Antibody mutations against the GST C-terminal domain of SMU_1296

The target was the GST C-terminal domain of SMU_1296, an uncharacterized GST-like protein from Streptococcus mutans serotype c.

Target sequence: DWAQRTEVLNWLFWQMGAAPFVGGGFGHFFSYAPEKLEYPINRFTMETKRQLDLLNKELANKPYIAGEDYTIADIAIWSWYGRLAQDALYEGAYKFLALGTYQHLLDWTERIAQRPAVKRALEVDYKAIK

Starting antibody Fv, with heavy chain (HC) and light chain (LC) each numbered sequentially: VH: QVQLQESGPGLVKPSETLSLTCTVSGFSISFNLWHWVRQAPGKGLEWLGVIFVGEPPHYNTPFTSRLTISVDTSKNQFSLKLSSVTAADTAVYYCARDDILAIDHWGQGTLVTVSS VL: EIVLTQSPDFQSVTPKEKVTITCRASQSIKNRVHWYQQKPDQSPKLLIKHANQLESGIPSRFSGSGSGTDFTLTINSLEAEDAATYYCQQDFSVPETFGQGTKLEIK

Predicted complex (target, then binder):
């Protein structure tokens, strides 16, 4: 189905353009910068929260980001935004970004986290990090 | 060291607006999260809401129509306004700092009584 | 909204004994539970964050455990100064909520 394929591709491209503002922007200034700089933190917080709000609204009426089925769009988006929602990327970011207000995103995050293949992948990453 | 102090009228008439200010010293209010929590006499803790400077506040559901939390960065203060109060709003009101991991500092609390 | 139910509501305890207080969440909150101590006429004081991380300056007789829906605060050898009301709190979901409290008194 061409319409479904286009929807999946649109979300993949969205993620490719959006995720660097989370990792390279927010994550850098919030967690790794040598001093706390209010302006860059606030700037990238605003963009990160805009992205979280978009995902949360999209997930209000569908179980996965591109519709009814779990797709590669979910895999790609979950690797950043699902892990952020699990408080697994940057210490304190869950609370700072008010992740607790994005209930649809949290539900989607947990739905994917419970998949057997995802559980196995997370166990490998945890043991390797030790 | 970080200190928080609540201030405002201790007595408020029914139907009026309860207004409190938290003065923060030893730390900039432009960082971290700032909470209001209350405790009715002999009762447990009730979370009212939280604010980060420059962001919309988040409120506990029963209070969304009556509660306003705001920040004055020039005075290093944040404030609570609760409109249309009744006797049920009589409580000790605490302001608190959240270091983004947990609520780690609390003010002394101020009793506000709603009575004619 | 996530309801936190503490048990017991009240406990009369003897010094040097081990005390266990539980907190049960109405849904999984992962490890996002925090424990507070409130002595009479005082403000709450943070003891434990994220289920099991002891806050700096808190005596080592306090510890926390659990994940998901069931959490425990333990005082391993109770001292007289530990008489207080204890609250659990979750910040997994907005609105944040507190348990109803557990009051400990000395026999």
């Amino acid at each position: 189905d061409w319409a479904q394929r286009t929807e999946v591709l649109n979300w993949l491209f969205w993620q490719m353009g959006a995720a660097p503002f989370v990792g390279g922007g927010f994550g850098h200034f919030f967690s790794y910068a040598p001093e706390k700089l209010e302006y860059p933190i606030n700037r990238f917080t605003m963009e990160t929260k805009r992205q979280l709000d978009l995902l949360n609204k999209e997930l209000a009426n569908k179980p996965y980001i591109a519709g009814e089925d779990y797709t590669i769009a979910d895999i790609a988006i979950w690797s950043w935004y699902g892990r952020l929602a699990q408080d697994a990327l940057y210490e304190g970011a869950y609370k700072f970004l008010a992740l607790g207000t994005y209930q649809h995103l949290l539900d989607w995050t947990e739905r994917i986290a419970q998949r057997p293949a995802v559980k196995r992948a997370l166990e490998v990453d945890y043991k390797a990090i030790k | 060291q970080v200190q928080l102090q609540e201030s405002g009228p201790g007595l408020v008439k029914p139907s009026e607006t309860l207004s409190l200010t938290c003065t923060v010293s030893g730390f900039s209010i432009s960082f971290n999260l700032w909470h209001w929590v209350r405790q009715a006499p002999g009762k447990g803790l009730e979370w009212l809401g939280v604010i980060f400077v420059g962001e919309p506040p988040h409120y506990n559901t029963p209070f969304t129509s009556r509660l306003t939390i705001s920040v004055d960065t020039s005075k290093n203060q944040f404030s609570l306004k609760l409109s249309s109060v009744t006797a049920a709003d009589t409580a000790v009101y605490y302001c608190a700092r959240d270091d983004i991991l947990a609520i780690d500092h609390w003010g002394q609390g101020t009793l506000v009584t709603v009575s004619s | 909204e996530i309801v936190l139910t503490q048990s017991p509501d009240f406990q009369s305890v003897t010094p040097k004994e081990k005390v266990t207080i539980t907190c049960r969440a109405s849904q999984s909150i992962k490890n996002r539970v925090h424990w507070y101590q409130q002595k009479p006429d005082q403000s709450p004081k943070l003891l434990i964050k994220h289920a099991n991380q002891l806050e700096s300056g808190i005596p080592s007789r306090f510890s926390g455990s659990g994940s998901g829906t069931d959490f425990t605060l333990t005082i391993n050898s109770l001292e007289a100064e530990d008489a207080a009301t204890y609250y659990c709190q979750q910040d997994f979901s907005v609105p944040e909520t507190f348990g109803q409290g557990t009051k400990l008194e000395i026999k």

All the structures and binding effects here were predicted by computation, and none was measured.

Our first candidate, HC F52I, was a better predicted binder than the start. The phenylalanine in CDR-H2 had rested against target F96, and the smaller, branched isoleucine did so too, suggesting that this greasy contact needed no ring. Elsewhere, LC S93 lost its hydrogen bond to target Q103, so the contacts did not explain the gain. The mutation was carried forward.

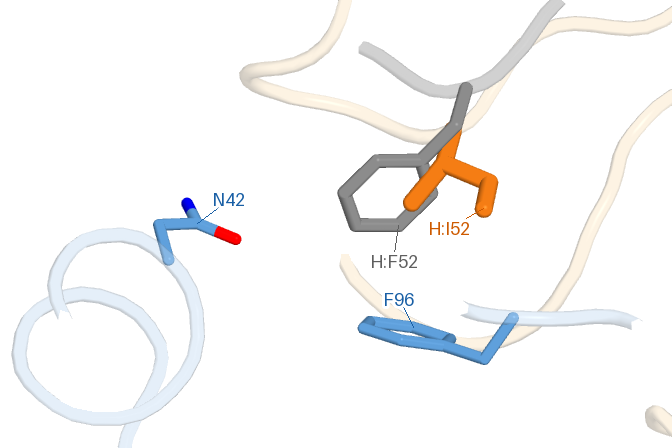
HC F52I, with the old side chain in gray, the new one in orange, and target N42 and F96 in blue. These views use one predicted model apiece and draw its polar contacts as dashes; the description keeps to bonds found in a majority of the models.

With LC F92I, predicted affinity was far lower than for the best design so far. In CDR-L3, the phenylalanine had lain against both Y94 and L106 of the target. Isoleucine kept the packing and backbone hydrogen bond with target Y94 but no longer reached L106, and the salt bridge from LC K30 to target E110 disappeared. Here a broad ring seemed to fit better than a branched chain.

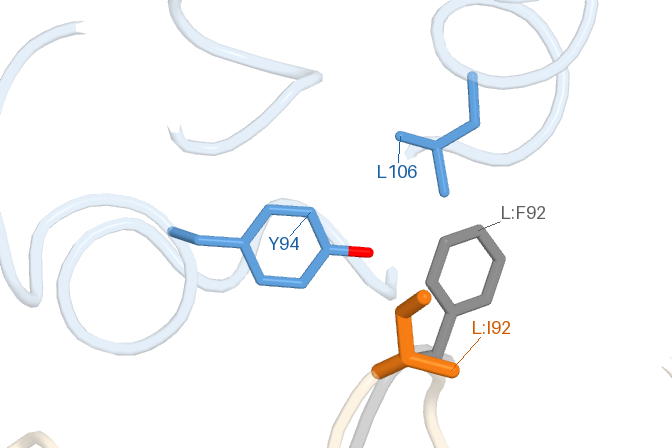
LC F92I beside target Y94 and L106.

HC F52I remained in place as we turned to HC H58S, which was predicted to be harmful. This CDR-H2 histidine had covered target A98 and T101, whereas serine only grazed T101, probably because it was too short. LC S93 regained its bond to target Q103, but HC L101 came away from target E91, and LC F92 from target L106.

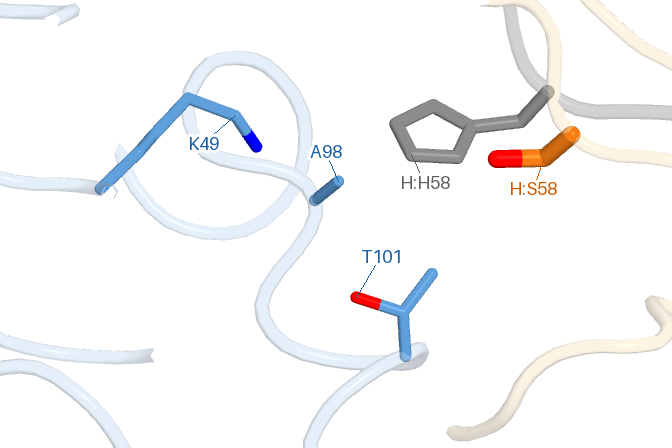
HC H58S with target K49, A98 and T101.

The next candidate, LC R32W, was far inferior by the score. The CDR-L1 arginine had formed a salt bridge with target D87 while lying along target Y94 and K95. With tryptophan, the antibody could not be placed reliably on the target, leaving no new contacts to interpret. Lost charge and a rigid, bulky ring were both plausible causes.

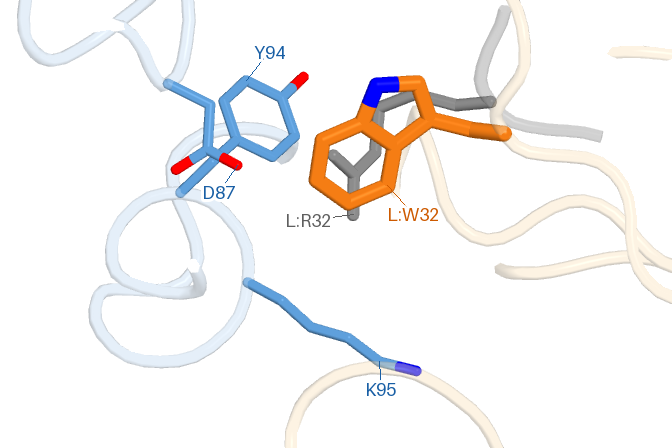
LC R32W with target D87, Y94 and K95.

At the same position, LC R32Q gave a much poorer predicted binder too. Again, no trustworthy arrangement of the complex emerged. Glutamine is slim and polar but neutral, so excess bulk could not account for both results. The missing positive charge opposite target D87 was the likelier common cause.

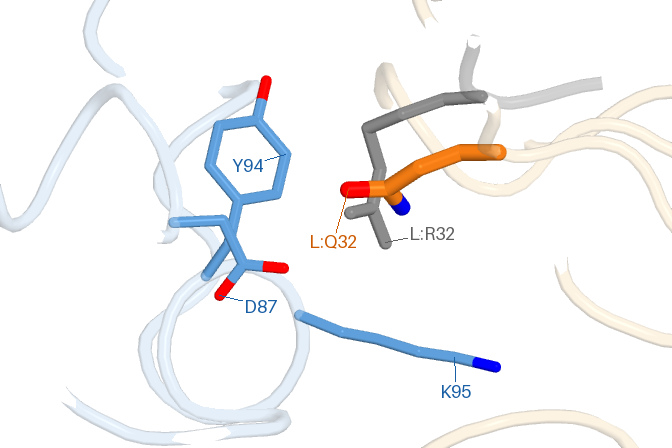
LC R32Q shown against target D87, Y94 and K95.

For LC R32K + LC E96M, predicted affinity was lower. Lysine preserved the salt bridge to target D87, and the complex kept a defined arrangement, consistent with a need for charge there. In CDR-L3, methionine replaced the glutamate's salt bridge to target K95 with simple packing. CDR-H3 gained backbone hydrogen bonds to that lysine, but LC V94 lost its hold on target G100. Either mutation could have been responsible for the decline.

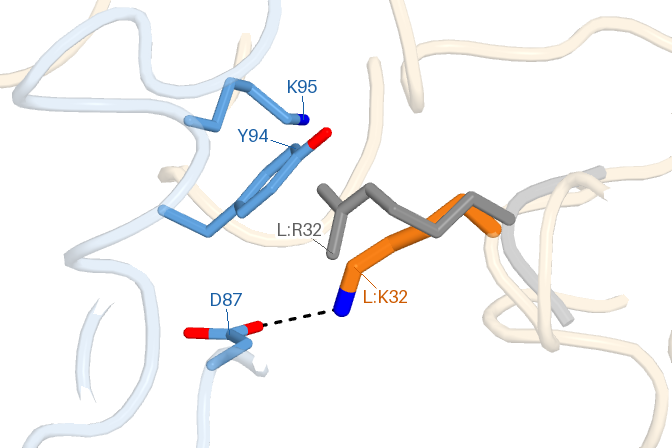
LC R32K near target D87, Y94 and K95.

HC H58Q + LC S93T was inferior by the score to the best design so far. Glutamine only brushed target A98 and T101, where histidine had packed. Threonine in CDR-L3, like the serine before it, made only marginal contact around target G100 and Q103. Together with HC H58S, this suggested that the flat histidine ring suited its patch, although the threonine's share was unresolved.

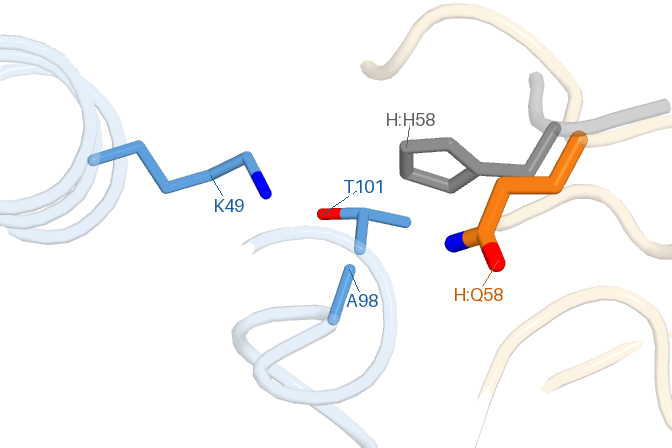
HC H58Q alongside target K49, A98 and T101.

LC F92E was predicted to be very harmful. Glutamate retained the backbone hydrogen bond to target Y94 and even added another hydrogen bond to it, but gave up the ring's packing on target Y94 and L106. As with isoleucine, the bridge between LC K30 and target E110 was lost. Neither the polar bond nor some new CDR-H1 packing appeared to make up for the aromatic surface.

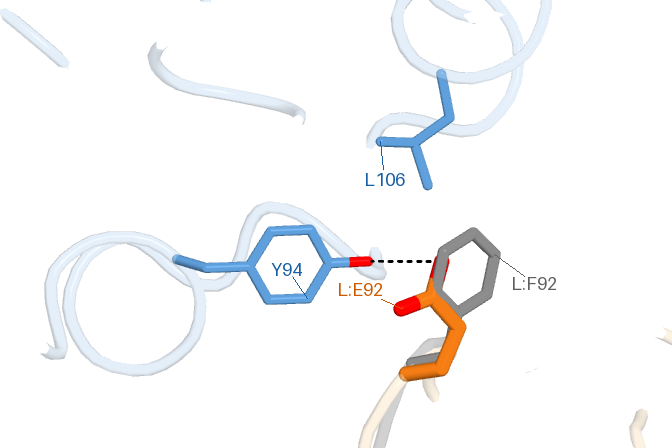
LC F92E next to target Y94 and L106.

Then came HC F31S + LC D91Q, a poorer predicted binder. In CDR-H1, phenylalanine had leaned on target K36, while serine found no lasting partner. In CDR-L3, glutamine reduced the aspartate's salt bridge with target K95 to a neutral hydrogen bond, and LC E96 lost its bridge to the same lysine. New backbone bonds from CDR-H3 to target K95 apparently did not compensate, though the cost could not be assigned to either mutation alone.

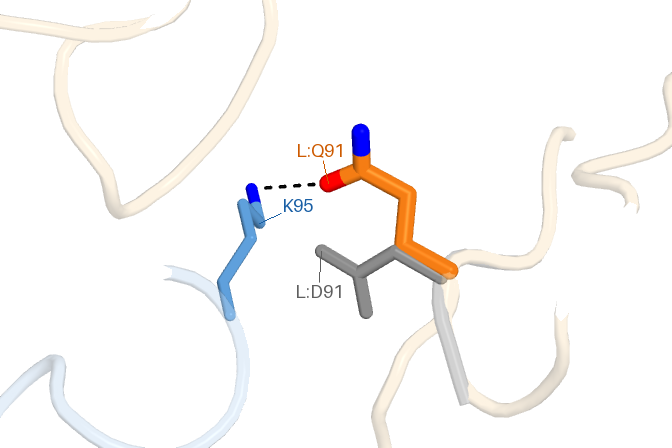
LC D91Q and target K95.

HC I100L was superior by the score. At this CDR-H3 position, both isomers nestled against target F30, G92 and F96, a largely nonpolar patch suited to an aliphatic side chain. Elsewhere, HC F31 picked up target E38 and LC S93 recovered its hydrogen bond to target Q103. Moving the branch point may have improved the fit, but the unchanged local partners could not establish that. The best design so far now carried HC F52I + HC I100L.

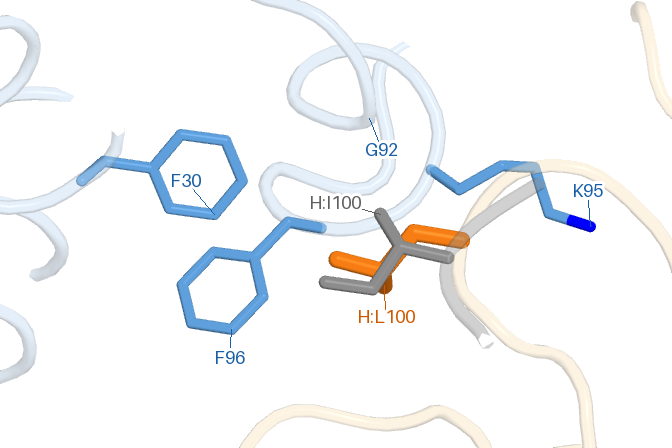
HC I100L among target F30, G92, K95 and F96.

On that background, LC D91W + LC S93T left predicted affinity about the same. Tryptophan gave up the salt bridge to target K95 but packed against both Y94 and K95, while threonine lost the serine's bond to target Q103. LC R32 traded its bridge with target D87 for a hydrogen bond to the backbone of target Q86, LC F92 left target L106, and CDR-H3 gained contacts with target K95. Gains and losses may have cancelled, suggesting that even these salt bridges could be replaced. The pair was not kept.

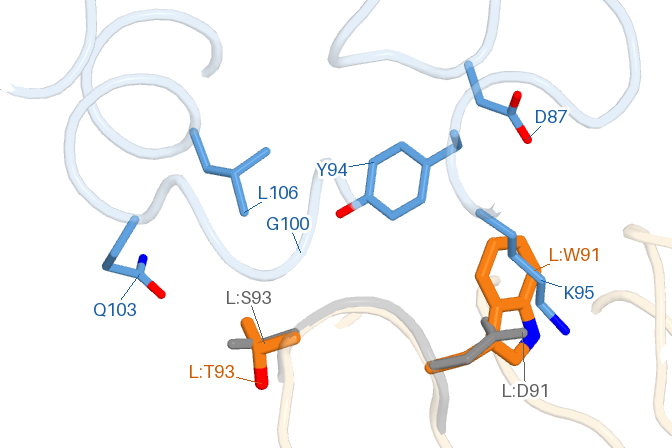
LC D91W + LC S93T with target D87, Y94, K95, G100, Q103 and L106.

HC I52D made a poorer predicted binder. Isoleucine had sat against target F96, which aspartate hardly reached, and a short, charged group was probably ill suited to that aromatic surface. HC E55 gained a salt bridge to target K49, but HC F31 lost its packing on target K36 and E38, as did HC H58 on target A98.

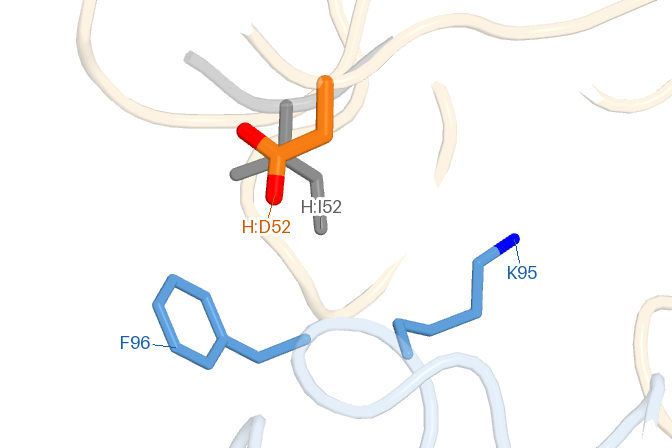
HC I52D near target K95 and F96.

With LC K30R + LC F92Y, predicted affinity was higher. In the best design so far, the CDR-L1 lysine had only skimmed target Q86 and E110. Arginine packed against both, formed a salt bridge with E110, and hydrogen bonded to the target backbone at A85 and Q86, as its broad, donor-rich tip allows. Tyrosine preserved the phenylalanine's backbone bond to target Y94 and its packing on target L106. The new contacts pointed toward arginine, but neither mutation was tested alone. Both were carried forward.

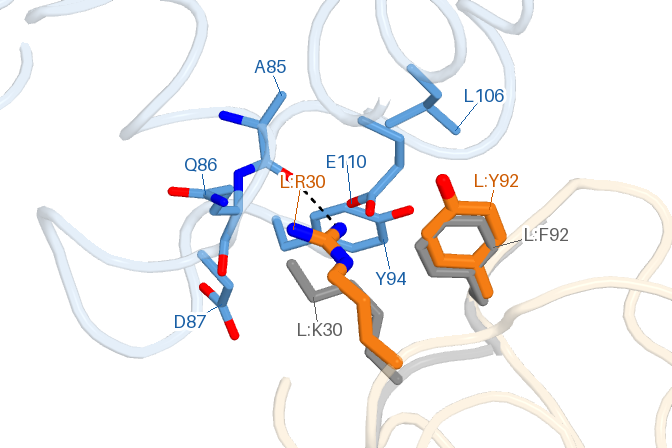
LC K30R + LC F92Y with target A85, Q86, D87, Y94, L106 and E110.

Against this new design, LC S93T + LC V94Y was predicted to be harmful. Threonine again lost the hydrogen bond to target Q103. The CDR-L3 valine had packed on target G100 and T101, with a backbone-to-backbone hydrogen bond to G100, and tyrosine kept only the T101 contact. The larger ring may have held the backbones apart, though its effect was not isolated. HC H58 also slipped off target T101, and LC R30 lost its bond to target Q86.

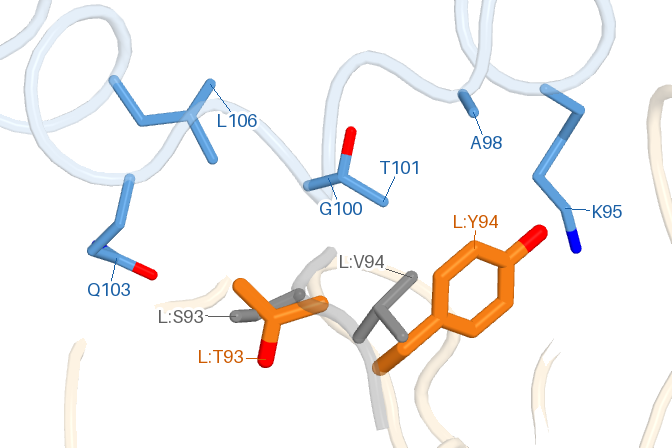
LC S93T + LC V94Y with target K95, A98, G100, T101, Q103 and L106.

HC S30Y + LC Y92V was inferior by the score. The new CDR-H1 tyrosine packed on target E38, which serine had scarcely met. Valine kept the backbone bond to target Y94 but lost target L106, while LC R30 lost its contacts with target Q86 and its bridge to target E110. The two mutations could not be separated, but the pattern echoed the earlier removals of the ring at LC position 92.

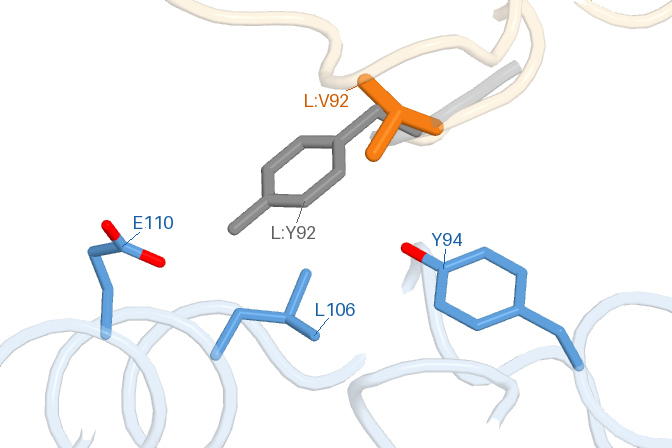
LC Y92V beside target Y94, L106 and E110.

The best design overall was therefore HC F52I + HC I100L + LC K30R + LC F92Y. It was a far better predicted binder than the start, with a confidently modelled interface.

Final sequence: VH: QVQLQESGPGLVKPSETLSLTCTVSGFSISFNLWHWVRQAPGKGLEWLGVIIVGEPPHYNTPFTSRLTISVDTSKNQFSLKLSSVTAADTAVYYCARDDLLAIDHWGQGTLVTVSS VL: EIVLTQSPDFQSVTPKEKVTITCRASQSIRNRVHWYQQKPDQSPKLLIKHANQLESGIPSRFSGSGSGTDFTLTINSLEAEDAATYYCQQDYSVPETFGQGTKLEIK

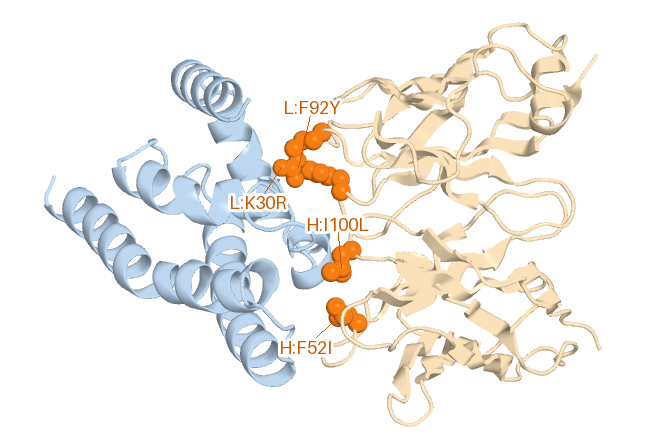
The whole final complex, with the target in pale blue, the binder in pale orange, and side chains that differ from the start as orange spheres.

So what did this target want from a binder? The predictions favored complementary charges, with arginine at LC 32 facing target D87, arginine at LC 30 reaching target E110 and the nearby backbone, and the acidic LC D91, LC E96 and HC D98 surrounding target K95. They favored aliphatic side chains against target F96, namely isoleucine at HC 52 and leucine at HC 100. Rings were preferred elsewhere, with phenylalanine or tyrosine at LC 92 beside target Y94 and L106, and histidine at HC 58 over target A98 and T101. The best design also retained HC F31 against target K36 and E38, LC S93 bonded to target Q103, and a compact LC V94 at target G100.

Above all, the predictions argued against neutral replacements at LC 32 and against losing the ring at LC 92. They also disfavored an acid at HC 52 and a small side chain at HC 58. With less certainty, because those mutations came in pairs, they discouraged shrinking HC 31, enlarging LC 94, or removing an acid beside target K95, although the candidate with tryptophan at LC 91 was predicted to be harmless.